Reworking a nanobody against a KTSC domain protein, one step at a time

The target here is a KTSC domain-containing protein from Paenibacillus, and the sequence used may be only one domain of it. The binder is a 120-residue nanobody, numbered sequentially along the chain rather than by an antibody scheme. Nothing below was measured: the structures and the rankings all come from computation, so read them as predictions.

Target sequence: MLVPVESKQIAFCSYNEDEASLYLYYHTGDVAIFSSIGKTDYQTVIDSPNRYDTLMSLMKKCQSEEQLHSMFPGYEQK

Starting nanobody: QVQLQESGGGLVQAGGSLRLSCAASGSSLSEYNVGWYRQAPGKEREQVAGIIMGGSTRYADSVKGRFTISRDNDTVYLQMNSLKPEDTAVYYCAAVLASFGPPPPGSEYWGQGTQVTVSS

A model of the two together, with the target as the first chain:
């Protein structure tokens, strides 16, 4: 189910409980995926009066060090 | 689509400092992992430094202790201290949307570059 985020950057979000994955649909057409997102954390986002700010806080907490080298533009993969 | 603009390049004597800035046109970089890259004539482009959305940083061995990458919500900076002639290059900022796993197709953006020239 697509949930509106009502921001200039992100149009919608969705959550797959079986994958524990959060999907973010940007107005640019880009889609970002964040894994290991608990349902309670997702519910906090959709119930928030400012979903964008709550999403940003959640995403910053969920960043993982092992993703760094694959997450940079044109960067080497090892 | 995101358009990136570098600024702060120029001519500086060896041992000097410069601060580069990278900003997105009409947007912010807060959702992005951002890197600084450089390319000298006749050489391949190399990553100099990177900063993820959550704030963790990386540096090339050749610049550790001399360069510092930092960010606020809208702008990413590269503080370059103790500059050497071998740091002379075109410096590019580039951004990719923060996401789990490989970058999404078409989510990678590059600036046009800013020249840094370090004289002896």

In the starting model, all three CDR loops touch the target. In CDR1, binder Ser30 and Glu31 both hydrogen-bond to target Tyr52, and Glu31 also lies against Gln9, Tyr26 and Met56. CDR2 covers helical and loop residues of the target: Ile52 sits on Gln63, Leu68 and Phe72, Met53 on Met56, Met59, Lys60 and Gln63, and Arg58 on Leu68 and His69. CDR3 runs beside a target strand, where Leu97 meets Tyr26, Asp30 and Ala32, Ser99 hydrogen-bonds to the backbone of Ile33, and Phe100 pairs backbone to backbone with that same Ile33. Each step below made two swaps in the reference, meaning the best design so far, and was compared with it.

The first step put alanine in place of Ser30 (CDR1) and asparagine in place of Ser99 (CDR3). The pair underperformed the reference in silico by a wide margin, so the starting design remained the reference. Ser30 had bonded to target Tyr52, and Ser99 had touched Ala32 and bonded to the backbone of Ile33. The variant's interface could not be modelled with confidence, so its new contacts are unknown. One likely factor is that alanine has no polar side chain with which to replace the serine's hydrogen bond.

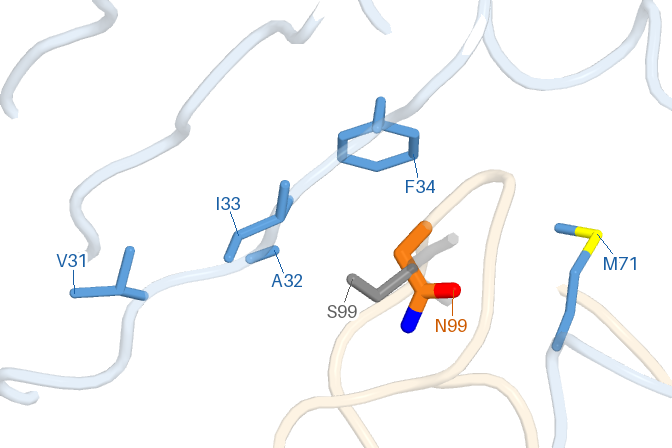
Close-up of asparagine in place of Ser99, with the old side chain in gray, the new one in orange and target residues Val31, Ala32, Ile33, Phe34 and Met71 in blue. Dashes in these pictures mark polar contacts in a single prediction; the text follows the consensus of the predictions, so the two can differ.

Next came alanine in place of Glu31 (CDR1) and leucine in place of Ile52 (CDR2). This version underperformed in silico, and the reference was kept. Leu52 held the same three target residues as the isoleucine: Gln63, Leu68 and Phe72. Ala31 kept only Tyr26, losing Gln9, Met56 and the hydrogen bond to Tyr52. The shorter, uncharged side chain at 31 probably accounts for some of the drop, though the two swaps were not tested apart.

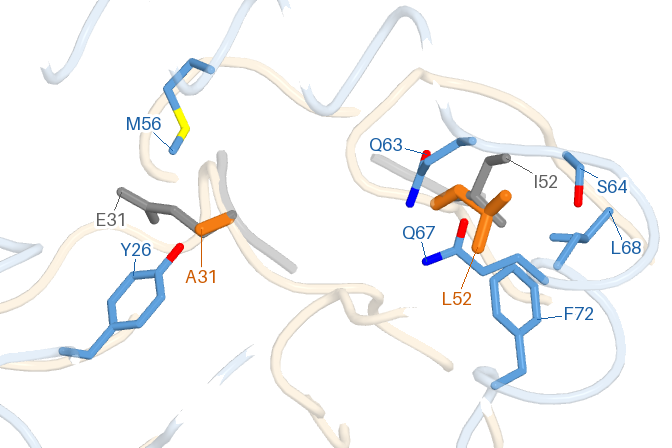
Close-up of leucine in place of Ile52 and alanine in place of Glu31, with target residues including Tyr26, Met56, Gln63, Leu68 and Phe72.

Step three stayed in CDR2, with isoleucine in place of Met53 and leucine in place of Arg58. It also underperformed, and the reference did not change. Met53 had reached across Met56, Met59, Lys60 and Gln63 of the target, while Arg58 had covered Leu68 and His69. No reliable placement came out for either new residue. Leucine does remove arginine's positive charge and hydrogen-bonding ability, which may have mattered.

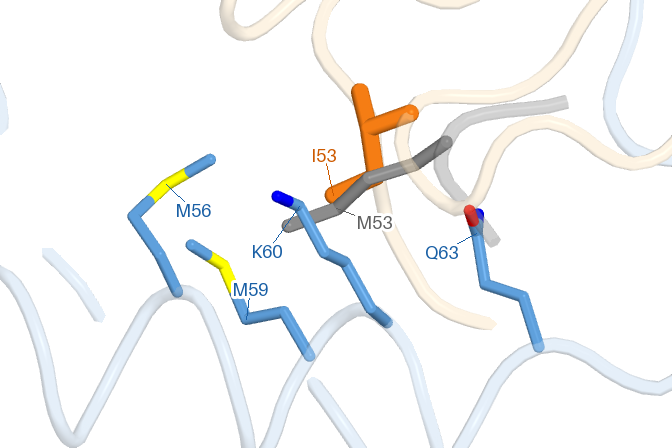
Close-up of isoleucine in place of Met53, with target residues Met56, Met59, Lys60 and Gln63.

Leucine in place of Arg58 was tried again in step four, this time with alanine in place of Val96 (CDR3). Again the design underperformed in silico, leaving the reference as it was. Val96 had rested on target Phe72 and Pro73, and alanine offers less greasy surface for that job. The new contacts could not be read with confidence. Arg58 had now been replaced by leucine twice, with different partners, and the prediction fell both times.

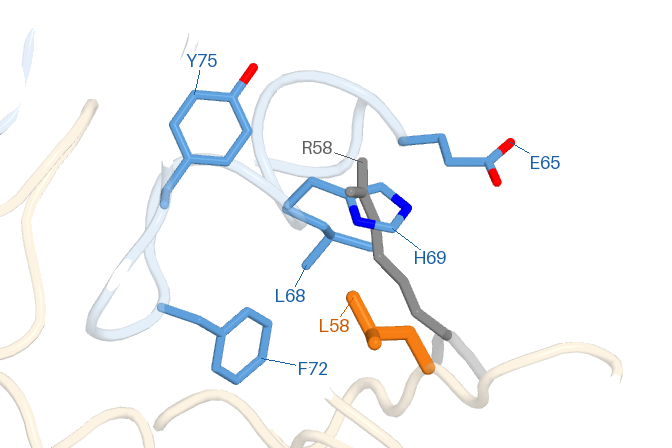
Close-up of leucine in place of Arg58, with target residues Glu65, Leu68, His69, Phe72 and Tyr75.

Step five placed threonine at two CDR3 serines, Ser99 and Ser107. It underperformed by a wide margin and was dropped. Ser107 had no steady contact with the target, whereas Ser99 had its contact with Ala32 and its bond to the Ile33 backbone. Threonine keeps the hydroxyl but adds bulk, so a tight fit around position 99 is a reasonable guess. It is only a guess, because the variant's pose was uncertain.

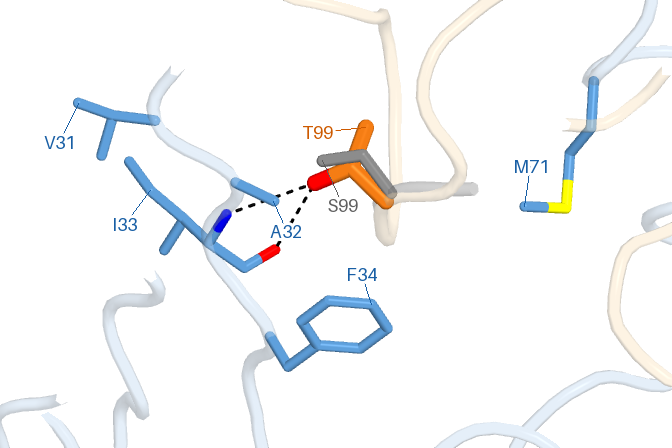
Close-up of threonine in place of Ser99, with target residues Val31, Ala32, Ile33, Phe34 and Met71.

Then glutamate went in place of Ser30 and tryptophan in place of Leu97 (CDR3). In silico the result fell far below the reference, which stood. Ser30 had its hydrogen bond to Tyr52, and Leu97 nestled against Tyr26, Asp30 and Ala32. Tryptophan is much larger than leucine and may not fit that spot, but without a dependable model the contacts cannot settle it.

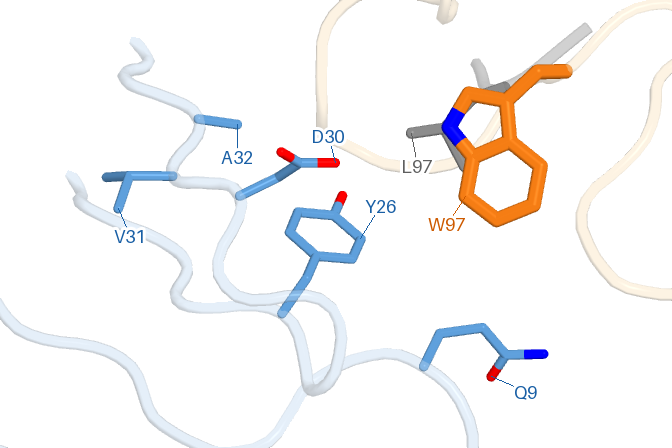
Close-up of tryptophan in place of Leu97, with target residues Gln9, Tyr26, Asp30, Val31 and Ala32.

Step seven made two small CDR2 swaps, alanine in place of Gly50 and glycine in place of Ser56. It performed on a par with the reference, which was not replaced. Ala50 gained a fuller contact with target Phe72, while Gly56 kept only a slight touch on Leu68 and lost the one on Glu65. Elsewhere, Arg58 let go of His69 and Glu108 let go of Pro73. The small gain and these losses may simply have offset each other.

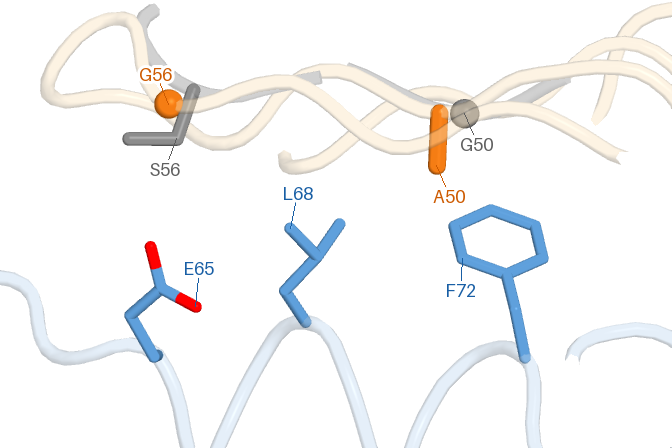
Close-up of alanine in place of Gly50 and glycine in place of Ser56, with target residues Glu65, Leu68 and Phe72.

Serine in place of Val34 (CDR1) and isoleucine in place of Pro103 (CDR3) made up step eight. This pair underperformed by a wide margin, and the reference stayed put. Both original residues had only light contact with the target, Val34 with Phe72 and Pro103 with Ser70. Lost contacts therefore do not explain so large a drop, and the variant's own pose was too uncertain to help.

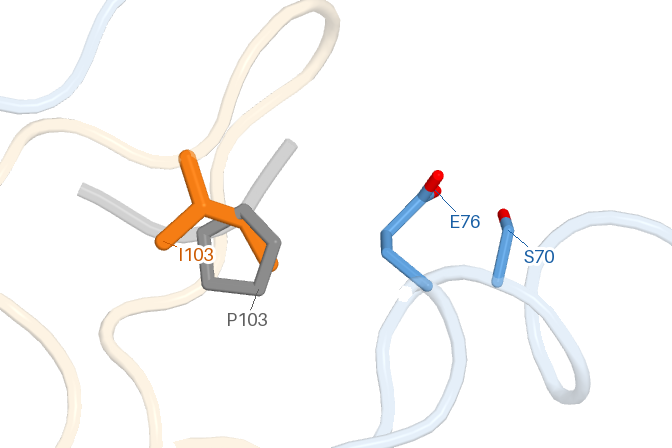
Close-up of isoleucine in place of Pro103, with target residues Ser70 and Glu76.

Step nine tested tyrosine in place of Met53 and leucine in place of Gly101 (CDR3). It too landed far below the reference in silico and was not kept. Met53 had its four-residue contact on the target, Met56, Met59, Lys60 and Gln63, while Gly101 only grazed Gln67 and Met71. Tyrosine is bulkier and more rigid than methionine, and leucine is far larger than glycine. Either change could have disturbed the fit, and the step cannot say which.

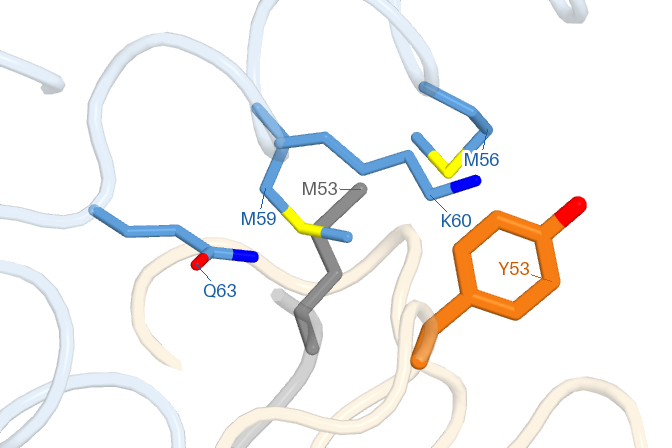
Close-up of tyrosine in place of Met53, with target residues Met56, Met59, Lys60 and Gln63.

In step ten, isoleucine stood in place of Gly54 (CDR2) and methionine in place of Leu97. The design underperformed by a wide margin, so the reference carried on unchanged. Gly54 had brushed Lys60 and Gln63, and Leu97 had its place against Tyr26, Asp30 and Ala32. No trustworthy new contacts were available. The jump in size from glycine to isoleucine is one plausible cause.

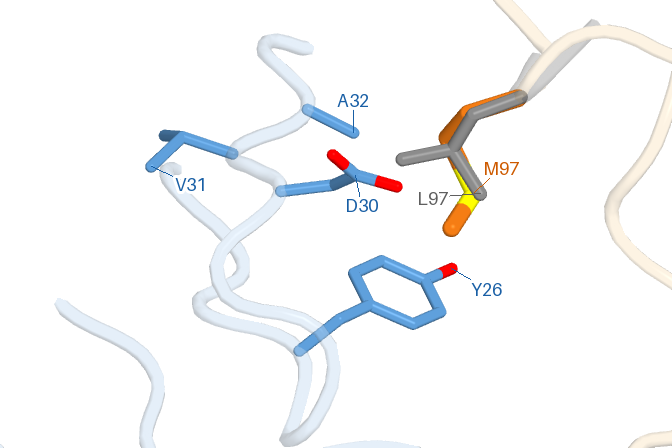
Close-up of methionine in place of Leu97, laid onto the earlier design's pose, with target residues Tyr26, Asp30, Val31 and Ala32.

Step eleven brought aspartate in place of Ser30 and lysine in place of Phe100 (CDR3). It outperformed the reference in silico and became the new one. Asp30 lost the bond to target Tyr52 and only grazed Met56. Lys100 kept the backbone pairing with Ile33, extended it to Ser35, touched Phe34, Ser35 and Cys62, and bonded through its side chain to the backbone of Ser36. Ser99 exchanged its Ile33 bond for a backbone bond to Gln63, and Asn33 also bonded to Gln63. The added polar contacts around Lys100 probably helped, though aspartate's share is unknown.

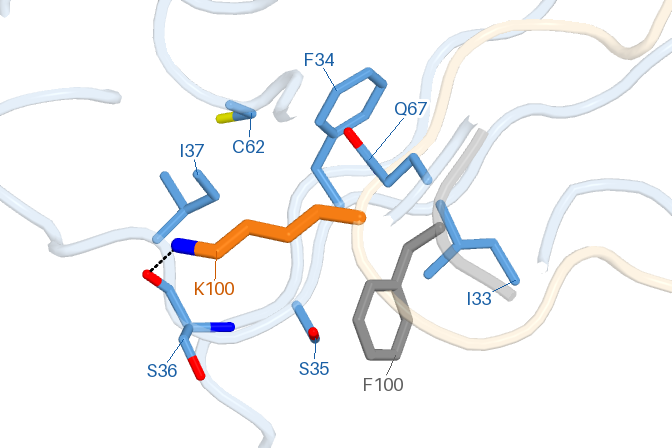
Close-up of lysine in place of Phe100, with target residues including Ile33, Phe34, Ser35, Ser36 and Cys62.

From this new reference, step twelve put phenylalanine back in place of Lys100 and arginine in place of Gly101. It underperformed by a wide margin, and Lys100 was retained. Phe100 touched more side chains, adding Gln63 and Gln67, but lost the pairing with Ser35 and the bond to the Ser36 backbone. Arg101 settled on Ile33. A phenylalanine side chain cannot make lysine's hydrogen bond, which may be part of the cost; the arginine may be another.

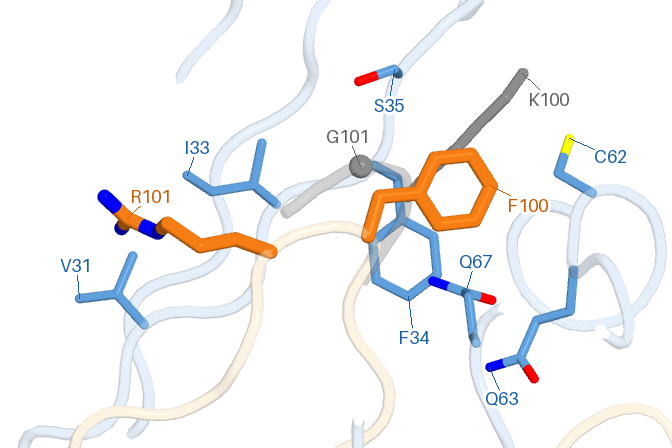
Close-up of phenylalanine in place of Lys100 and arginine in place of Gly101, with target residues including Ile33, Phe34, Ser35, Cys62 and Gln63.

Step thirteen used threonine in place of Ile52 and glutamine in place of Glu108 (CDR3). It outperformed the reference and took over that role. Thr52 still touched Gln63 and Leu68 but gave up Ser64, while Gln108 gained a contact with Phe72 where Glu108 had nothing steady. Threonine's smaller, more polar side chain may suit the neighborhood of Gln63, but the credit cannot be divided between the swaps.

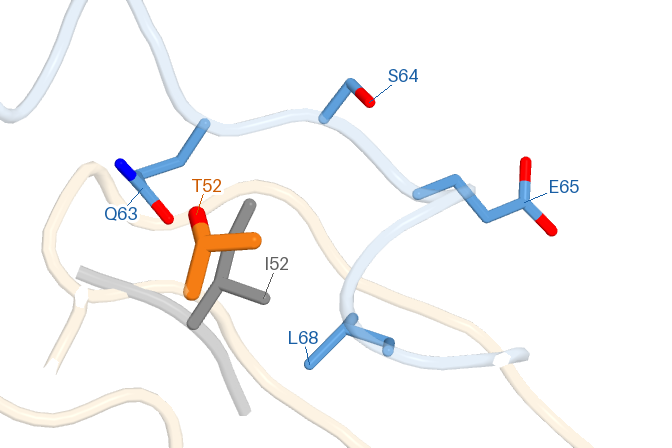
Close-up of threonine in place of Ile52, with target residues Gln63, Ser64, Glu65 and Leu68.

After that, glutamine replaced Asn33 (CDR1) and phenylalanine replaced Ala98 (CDR3). The outcome was far below the reference in silico, and neither swap was kept. Asn33 had its hydrogen bond to Gln63, and Ala98 lightly touched Ala32, Phe34 and Gln63. Phenylalanine is much larger than alanine and may have crowded this region, but the modelled pose was too unsure to confirm it.

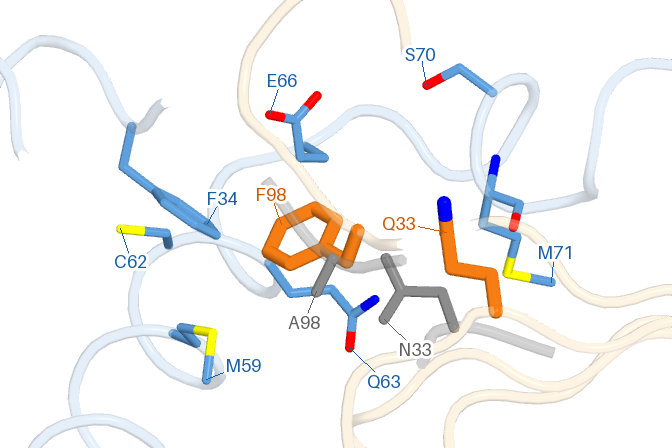
Close-up of phenylalanine in place of Ala98 and glutamine in place of Asn33, with target residues including Phe34, Met59, Cys62, Gln63 and Met71.

Step fifteen paired lysine in place of Glu31 with arginine in place of Lys100. It underperformed by a wide margin, and the reference held. Arg100 kept nearly all of the lysine's contacts, so that position offers little explanation. Lys31 kept only Tyr26, losing Gln9, Met56, Met59 and the bond to Tyr52, and Tyr109 lost its bond to Asp30. Reversing the charge at 31 looks the likelier source of trouble.

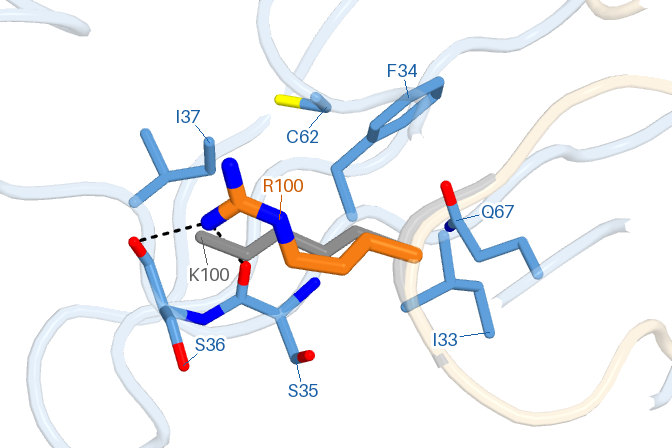
Close-up of arginine in place of Lys100, with target residues including Ile33, Phe34, Ser35, Ser36 and Cys62.

Step sixteen set alanine in place of Gly54 and returned glutamate in place of Gln108. This design outperformed the reference in silico and replaced it. Ala54 sat firmly against Lys60 and Gln63, where glycine had only grazed Lys60. Glu108 kept the contact with Phe72 that glutamine had made. The extra methyl group at 54 plausibly helped, though the change at 108 came with it.

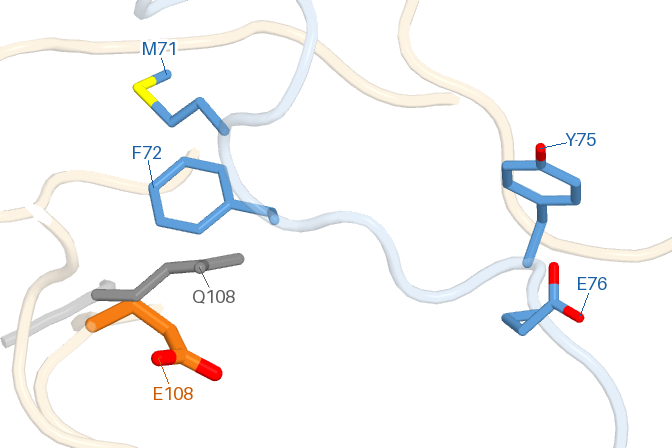
Close-up of glutamate in place of Gln108, with target residues Met71, Phe72, Tyr75 and Glu76.

That last design is the best overall, and it outperforms the starting nanobody by a wide margin in silico. It differs from the start at four positions: Asp30, Thr52, Ala54 and Lys100. Its interface is modelled with confidence, and Arg58 now also hydrogen-bonds to His69.

Final nanobody: QVQLQESGGGLVQAGGSLRLSCAASGSSLDEYNVGWYRQAPGKEREQVAGITMAGSTRYADSVKGRFTISRDNDTVYLQMNSLKPEDTAVYYCAAVLASKGPPPPGSEYWGQGTQVTVSS

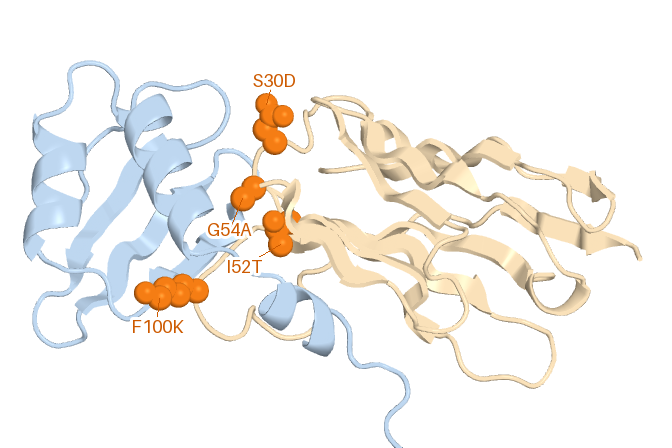
The whole final complex, with the target in pale blue, the binder in pale orange and the side chains that differ from the start as orange spheres.

What do the predictions favor against this target? In CDR1, keep an acidic Glu31 for Tyr52 and its neighbors, since alanine and lysine there both came with losses, and keep Asn33 for Gln63. Position 30 looks more tolerant, because aspartate was accepted without the original bond to Tyr52. In CDR2, they favor a long, flexible methionine at 53 and a positive arginine at 58, with small side chains at 52 and 54: threonine and alanine were carried forward, while isoleucine at 54 came with a large drop. In CDR3, they favor leucine at 97 beside Tyr26, Asp30 and Ala32, an unaltered serine at 99, and lysine at 100 along the Ile33 to Ser36 stretch. Position 108 took either glutamate or glutamine against Phe72. Avoid bulk at 98 and 101, and avoid giving up the charges at 31 and 58. Because every step changed two residues at once, most of these lessons are leanings rather than isolated effects. Single swaps at 31, 54 and 100 would be a sensible way to test them.